# Side-chain swaps in a minibinder against a DUF6922 protein

The target is a DUF6922 domain-containing protein from Carboxydocella.

Target sequence: MLPVELHQFFWEYDVQTLDQTAHWFQIIERILEYGDLEANRWLYRTYTREQIAEVVRNSRNISRRTAILWQNLLGIPKEEVVCLNTSCQRNDISFLSN

Starting binder: NVNEALGLSSEMLLKNGKKLFKKVKKKHPGMSKKIEELFIKILEALKDGDAKEYKKKLEEAKKEVDKLSGDEKDDLELLVEVFELIYVMVFEN

Folding the sequences together gives this model.
Amino acid sequence: MLPVELHQFFWEYDVQTLDQTAHWFQIIERILEYGDLEANRWLYRTYTREQIAEVVRNSRNISRRTAILWQNLLGIPKEEVVCLNTSCQRNDISFLSN
Amino acid sequence: NVNEALGLSSEMLLKNGKKLFKKVKKKHPGMSKKIEELFIKILEALKDGDAKEYKKKLEEAKKEVDKLSGDEKDDLELLVEVFELIYVMVFEN
Repeated sequence: MLPVELHQFFWEYDVQTLDQTAHWFQIIERILEYGDLEANRWLYRTYTREQIAEVVRNSRNISRRTAILWQNLLGIPKEEVVCLNTSCQRNDISFLSN
Repeated sequence: NVNEALGLSSEMLLKNGKKLFKKVKKKHPGMSKKIEELFIKILEALKDGDAKEYKKKLEEAKKEVDKLSGDEKDDLELLVEVFELIYVMVFEN
């Protein structure tokens, strides 16, 4: 079960049904896009660098800004990142308000 | 090394942070010397493994960036966020 302090980032989901192992892709997407530093600390302690990088490369649900940030941080070639090479279905306009 | 595409070593994070700083500097040639020197000191602190100096200079850089506006502020805020994540990855883990 997700730590309670993370539930604020999953307002579209029934958080009681989220499984850290089964839903790793969706959980990582949300934290990359909406998480604060504490959420990102949890992310690194919970998931492998390979899982995080796979989400950065393949997610269509992160903003271009988030994709740029993580592409530079992880040193992923731009051509491998979907949101930097094709239009994402998810815009920078999101359901989240800070 | 099997981790080259996913490398998160302090050397890889230093390289990636330095590369992004150079991109931001090239895009914003009017960047103040104060801000430029702060990021140089952050990169030096990362190279030296000096968590205290890194955090100190990053906090100073955040304050200077908050005074800016427009595209320069947006790009420097992204750079600050990258260095905040590097801090967590290198010094708090």

All structures and outcomes below are computed predictions, with no experimental confirmation.

## E92Q

The modelled interface improves with E92Q, which becomes the working design. This binder loop residue gives up a salt bridge to target R41 and a backbone hydrogen bond to R45, and its backbone bonds to R41 instead. The charge pair appears dispensable, though the contacts leave the gain unexplained.

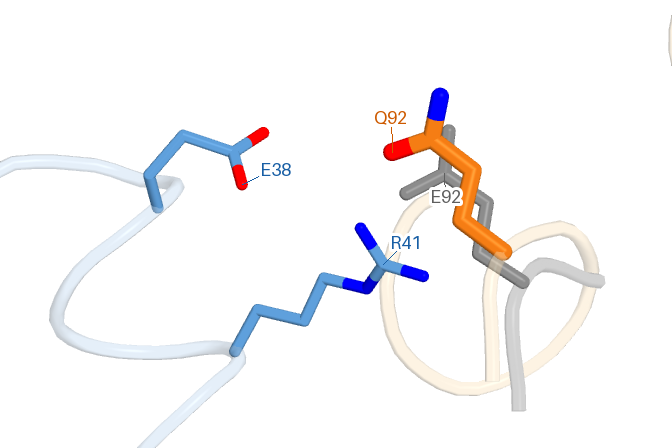
E92Q beside target E38 and R41, with the old side chain gray, the new one orange and target residues blue. Here and below, any dashes link polar atoms that lie close in one sampled model; the discussion ignores those that don't recur across predictions.

## K27Y/M89F

K27Y/M89F improves the modelled interface and is carried forward. In binder helix 1, K27 only grazes the target's tail, whereas Y27 rests on S94 and F95. In helix 4, F89 keeps target Y44 and trades L73 for W70, plausibly a good aromatic fit. Binder N3 gains a hydrogen bond to Y44, and binder D75 meets target F95. Neither swap is tested alone.

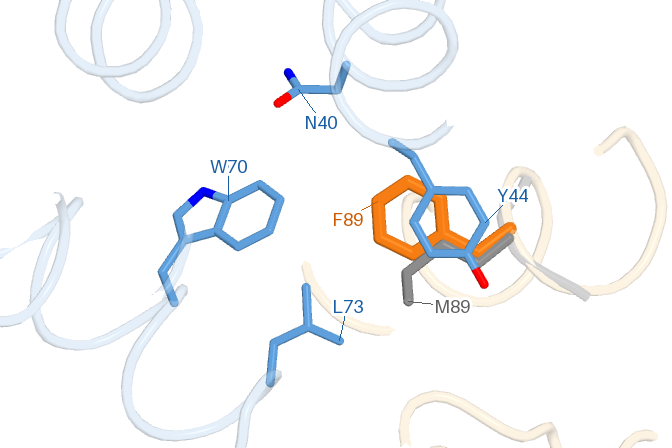
M89F with target N40, Y44, W70 and L73.

## L6A/V82M

With L6A/V82M the modelled interface is essentially unchanged, and the working design stays. Binder loop residue 6 exchanges packing on target R49 for packing on Y44 and backbone hydrogen bonds to both. M82 reaches past target L69 to N72 and L73, without net benefit.

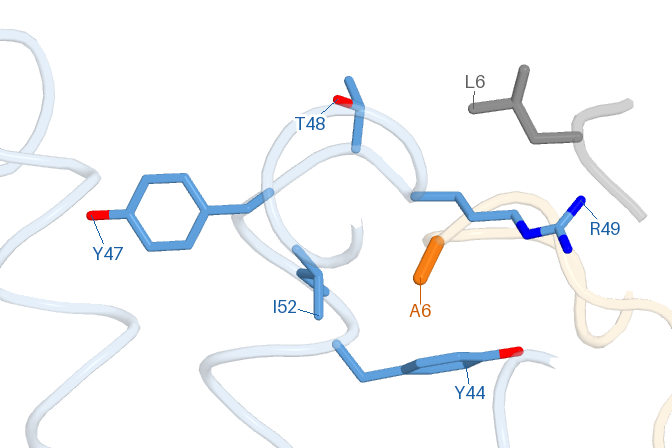
L6A near target Y44, T48 and R49, with the old binder laid onto the new pose.

## Y27R/V88D

The modelled interface deteriorates sharply under Y27R/V88D. R27 loses hold of the target's tail. D88, in helix 4, forms a salt bridge with target R41 but abandons L37, as do binder E84 and L85. The charge pair may be poor compensation for that lost packing.

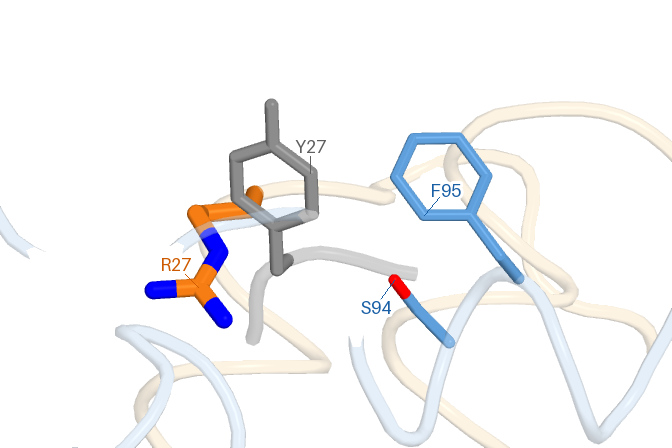
Y27R with target S94 and F95.

## L13E/L78K

L13E/L78K causes a large deterioration, and the binder can no longer be placed reliably. In the working design, L13 lies against target L73, and L78 against I68, L69, I93 and F95. Introducing charges at both hydrophobic sites is the likely cause.

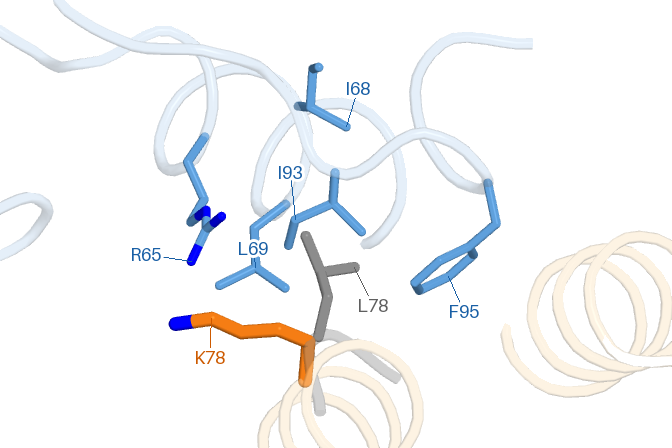
L78K with target I68, L69, I93 and F95.

## L78F

L78F alone makes the modelled interface deteriorate severely. Phenylalanine touches the same target residues as leucine, and binder N3 loses its bond to target Y44. The contacts say little about so large a drop; the rigid ring may fit poorly.

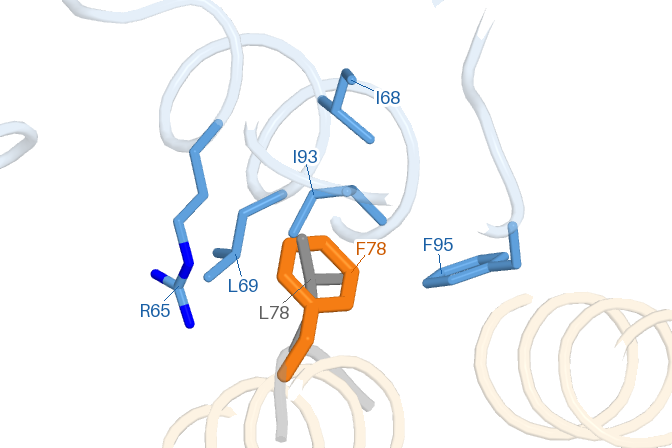
L78F among target I68, L69, I93 and F95.

## L6Y/V88Q

A steep deterioration follows L6Y/V88Q. Y6 packs against target Y44 rather than R49. Q88 stays on target L37 and hydrogen-bonds to its backbone and to R41. Despite these bonds, a second polar replacement for V88 accompanies a poor result, although Y6 could also contribute.

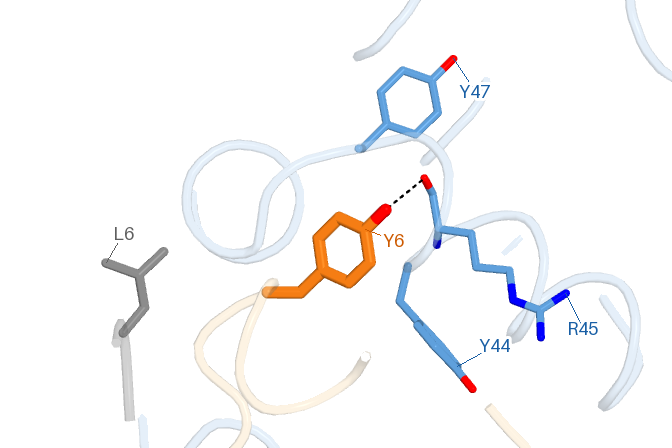
L6Y near target Y44, R45 and Y47, with the old binder laid onto the new pose.

## E81K/V82I

For E81K/V82I, the modelled interface deteriorates greatly. Both helix 4 residues still touch target L69, but the salt bridge to R65 disappears, and lysine may repel that arginine. Binder N3, K23 and V88 also lose contacts with target Y44, N72 and L37, respectively.

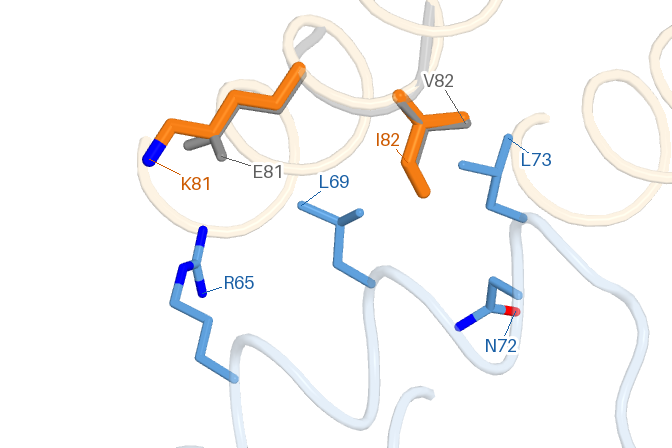
E81K/V82I with target R65, L69, N72 and L73.

## V82M

On its own, V82M leaves the modelled interface about level and is not kept. Methionine again adds target N72 and L73 to its L69 contact, so broader contact need not help. The result also suggests that L6A was roughly neutral.

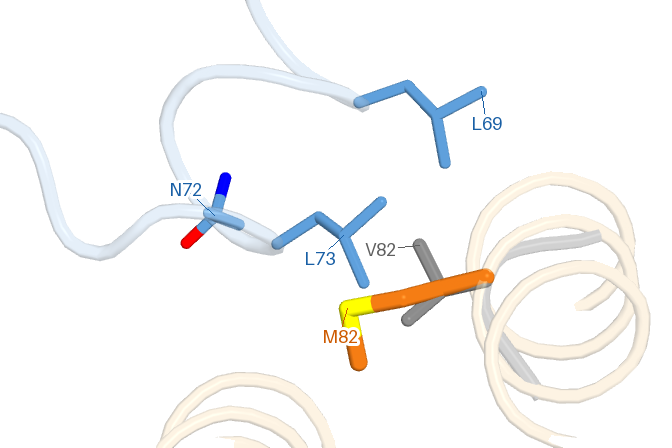
V82M against target L69, N72 and L73.

## D71A/E81H

D71A/E81H makes no appreciable difference to the modelled interface. Binder residue 71 only brushes target S94 in either form. H81 stays on target L69 and replaces the salt bridge to R65 with a hydrogen bond, which may be enough.

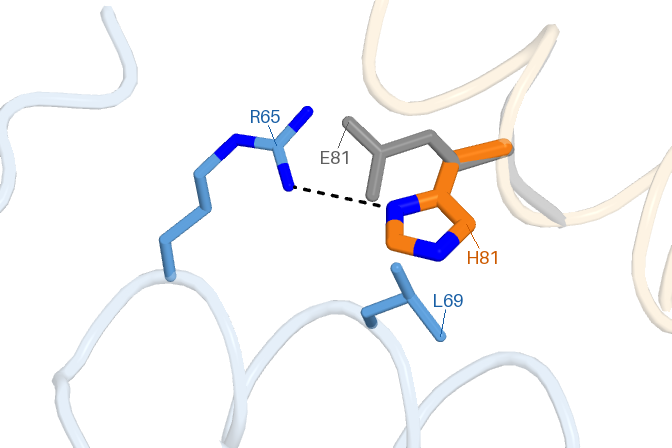
E81H with target R65 and L69.

## V2P/Y27A

The modelled interface holds steady with V2P/Y27A. Binder residue 2 has no lasting target contact before or after, and A27 loses the packing on target S94 and F95. That packing seems optional, which points indirectly to F89 in the earlier gain and D88 in the earlier loss.

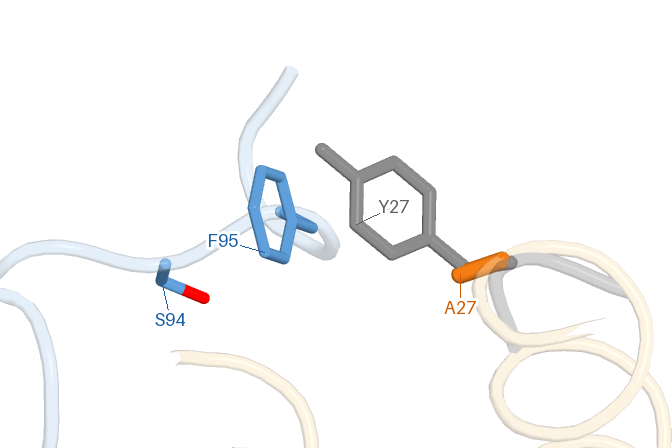
Y27A with target S94 and F95.

## Y27H/V88Q

Y27H/V88Q brings a major deterioration of the modelled interface. H27 lets go of the target's tail, and binder D75 leaves target F95. Q88 packs on target L37 and R41 and bonds to the L37 backbone. Since A27 is tolerated, glutamine at 88 is the likelier cause.

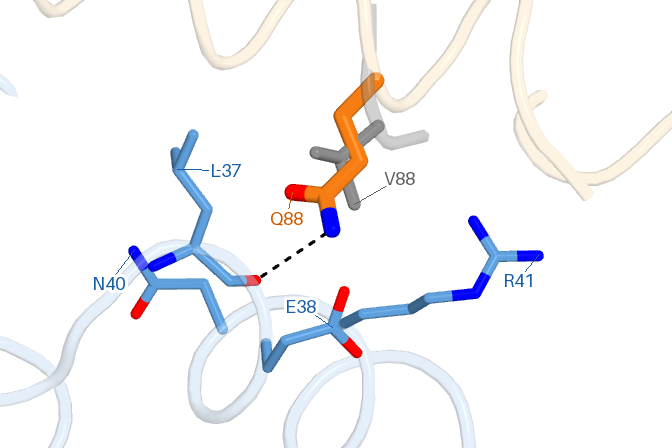
V88Q with target L37, E38, N40 and R41.

## E81Y

The modelled interface deteriorates with E81Y. Tyrosine packs on target L37 and L69 but makes no bond to R65, and binder V88 loses L37. The backbone of binder D74 picks up R65, apparently an inadequate substitute. So far, position 81 fares best when it engages that arginine.

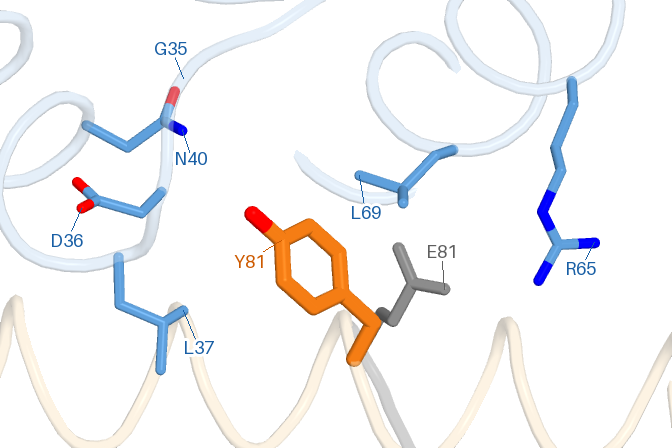
E81Y with target L37, R65 and L69.

## D75E/E84D

Little changes overall with D75E/E84D, and the working design stands. E75 retains target F95, adds I93 and shifts its hydrogen bond from S94 to the F95 backbone. The shorter D84 still touches target L37. Binder N3 loses its bond to target Y44 here too, so that loss is a weak explanation for earlier declines.

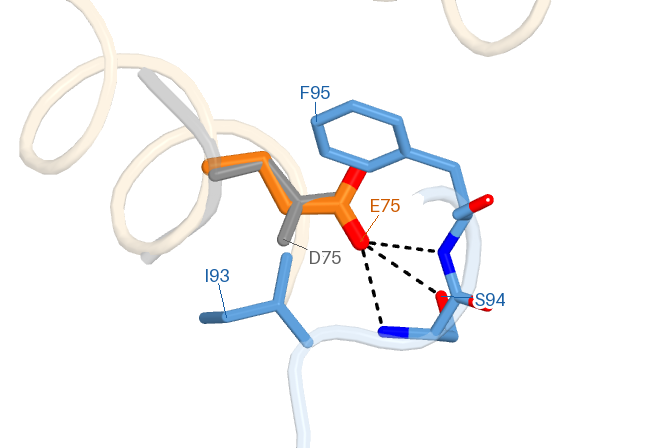
D75E beside target I93, S94 and F95.

## K23N

K23N has a neutral effect on the modelled interface. This helix 1 residue gives up its hydrogen bond to target N72 and touches F95 instead, while binder L78 gains target L96. The bond to N72 appears replaceable.

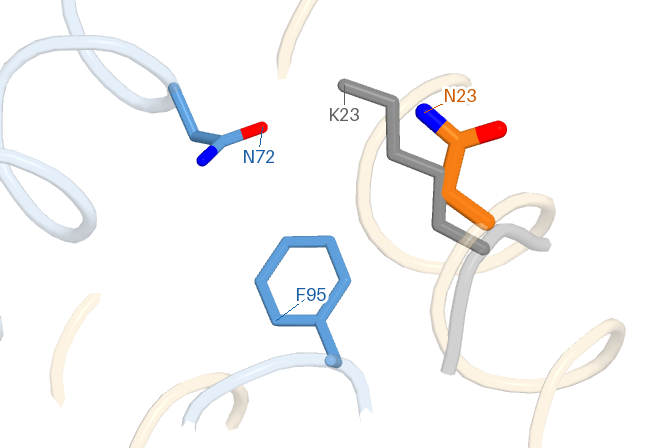
K23N with target N72 and F95.

## E4A/L6N

The modelled interface improves with E4A/L6N, the new working design. Binder residue 4 has no stable target contact in either form. Where L6 only packed on target R49, N6 hydrogen-bonds to the Y44 backbone, packs on Y44 and T48, and pairs backbone to backbone with R49. Binder N93 also reaches target Y44. A compact amide plausibly suits the exposed backbone near this target helix's end, though E4A may share the credit.

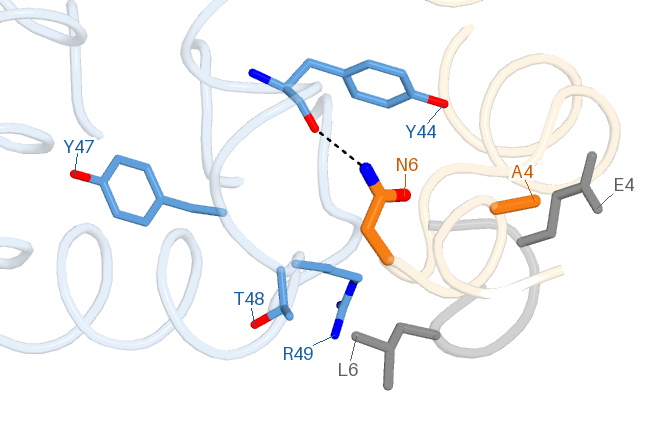
L6N of E4A/L6N near target Y44, T48 and R49, with the old binder laid onto the new pose.

## M12W

With M12W, the modelled interface deteriorates. M12, in helix 1, lies against target R49, whereas tryptophan only skims L74. The backbone of binder L8 also loses its hydrogen bond to target Y44, suggesting that the bulky ring disturbs the neighbouring loop.

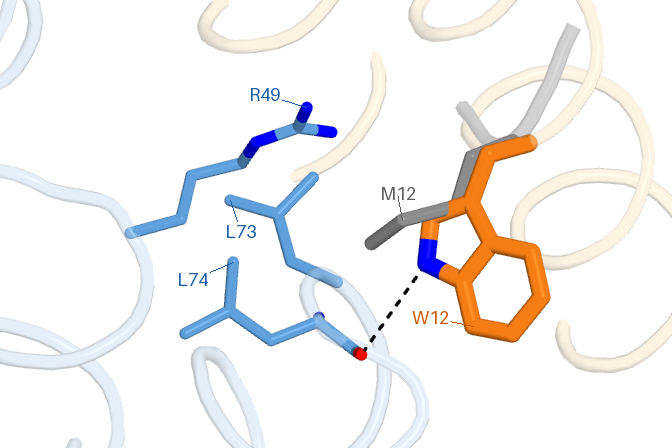
M12W with target R49, L73 and L74.

## L78K/E84T

L78K/E84T leads to deterioration of the modelled interface. K78 keeps target L69 and reaches L96 but loses I68. T84 stays on target L37, while binder L85 loses it. Lysine again seems ill suited to the hydrophobic site at 78, although T84 may contribute.

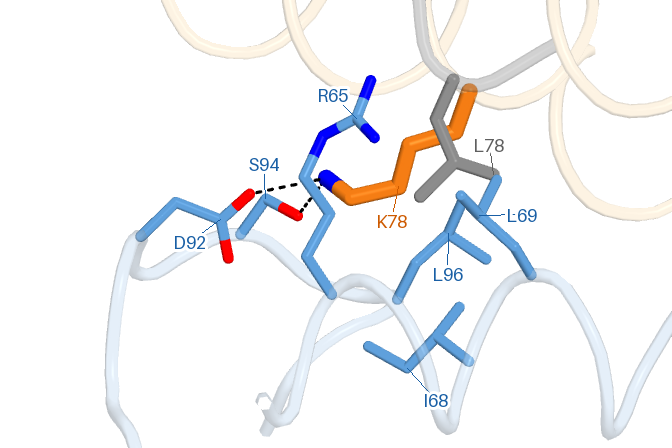
L78K with target R65, I68, L69 and L96.

## What the predictions favor

The best design carries E4A/L6N/K27Y/M89F/E92Q. Its modelled interface is confidently predicted and greatly improved over the start.

Final binder: NVNAANGLSSEMLLKNGKKLFKKVKKYHPGMSKKIEELFIKILEALKDGDAKEYKKKLEEAKKEVDKLSGDEKDDLELLVEVFELIYVFVFQN

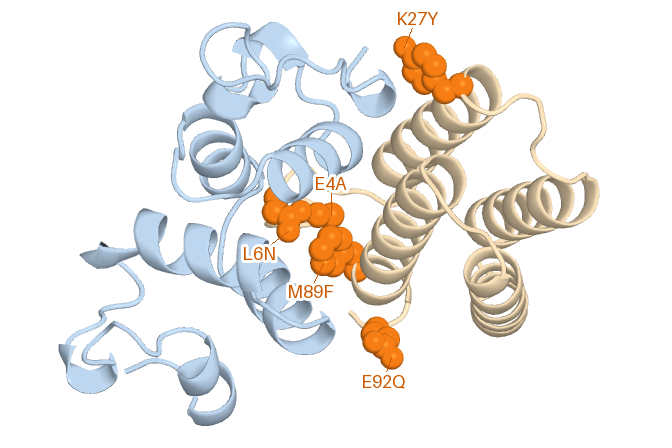
The final complex, with the target pale blue, the binder pale orange and side chains that differ from the start as orange spheres.

The predictions favor a largely hydrophobic face on binder helix 4: leucine at 78 against target I68 and L69, valine at 88 against L37 and R41, and phenylalanine at 89 against Y44 and W70. Binder L85 and I86, never varied, join L13 around target L73. Position 81 suits a partner for target R65, either glutamate or apparently histidine.

Around target Y44 to R49, the models prefer asparagine at binder position 6 and methionine at 12. At 92, glutamine is favored over glutamate. Binder positions 23, 27, 75 and 82 each tolerate an alternative.

The swaps to avoid are bulky rings at 12, 78 and 81 and, judging from paired swaps, lysine at 78 or 81 and polar residues at 88, even when these add a hydrogen bond or salt bridge.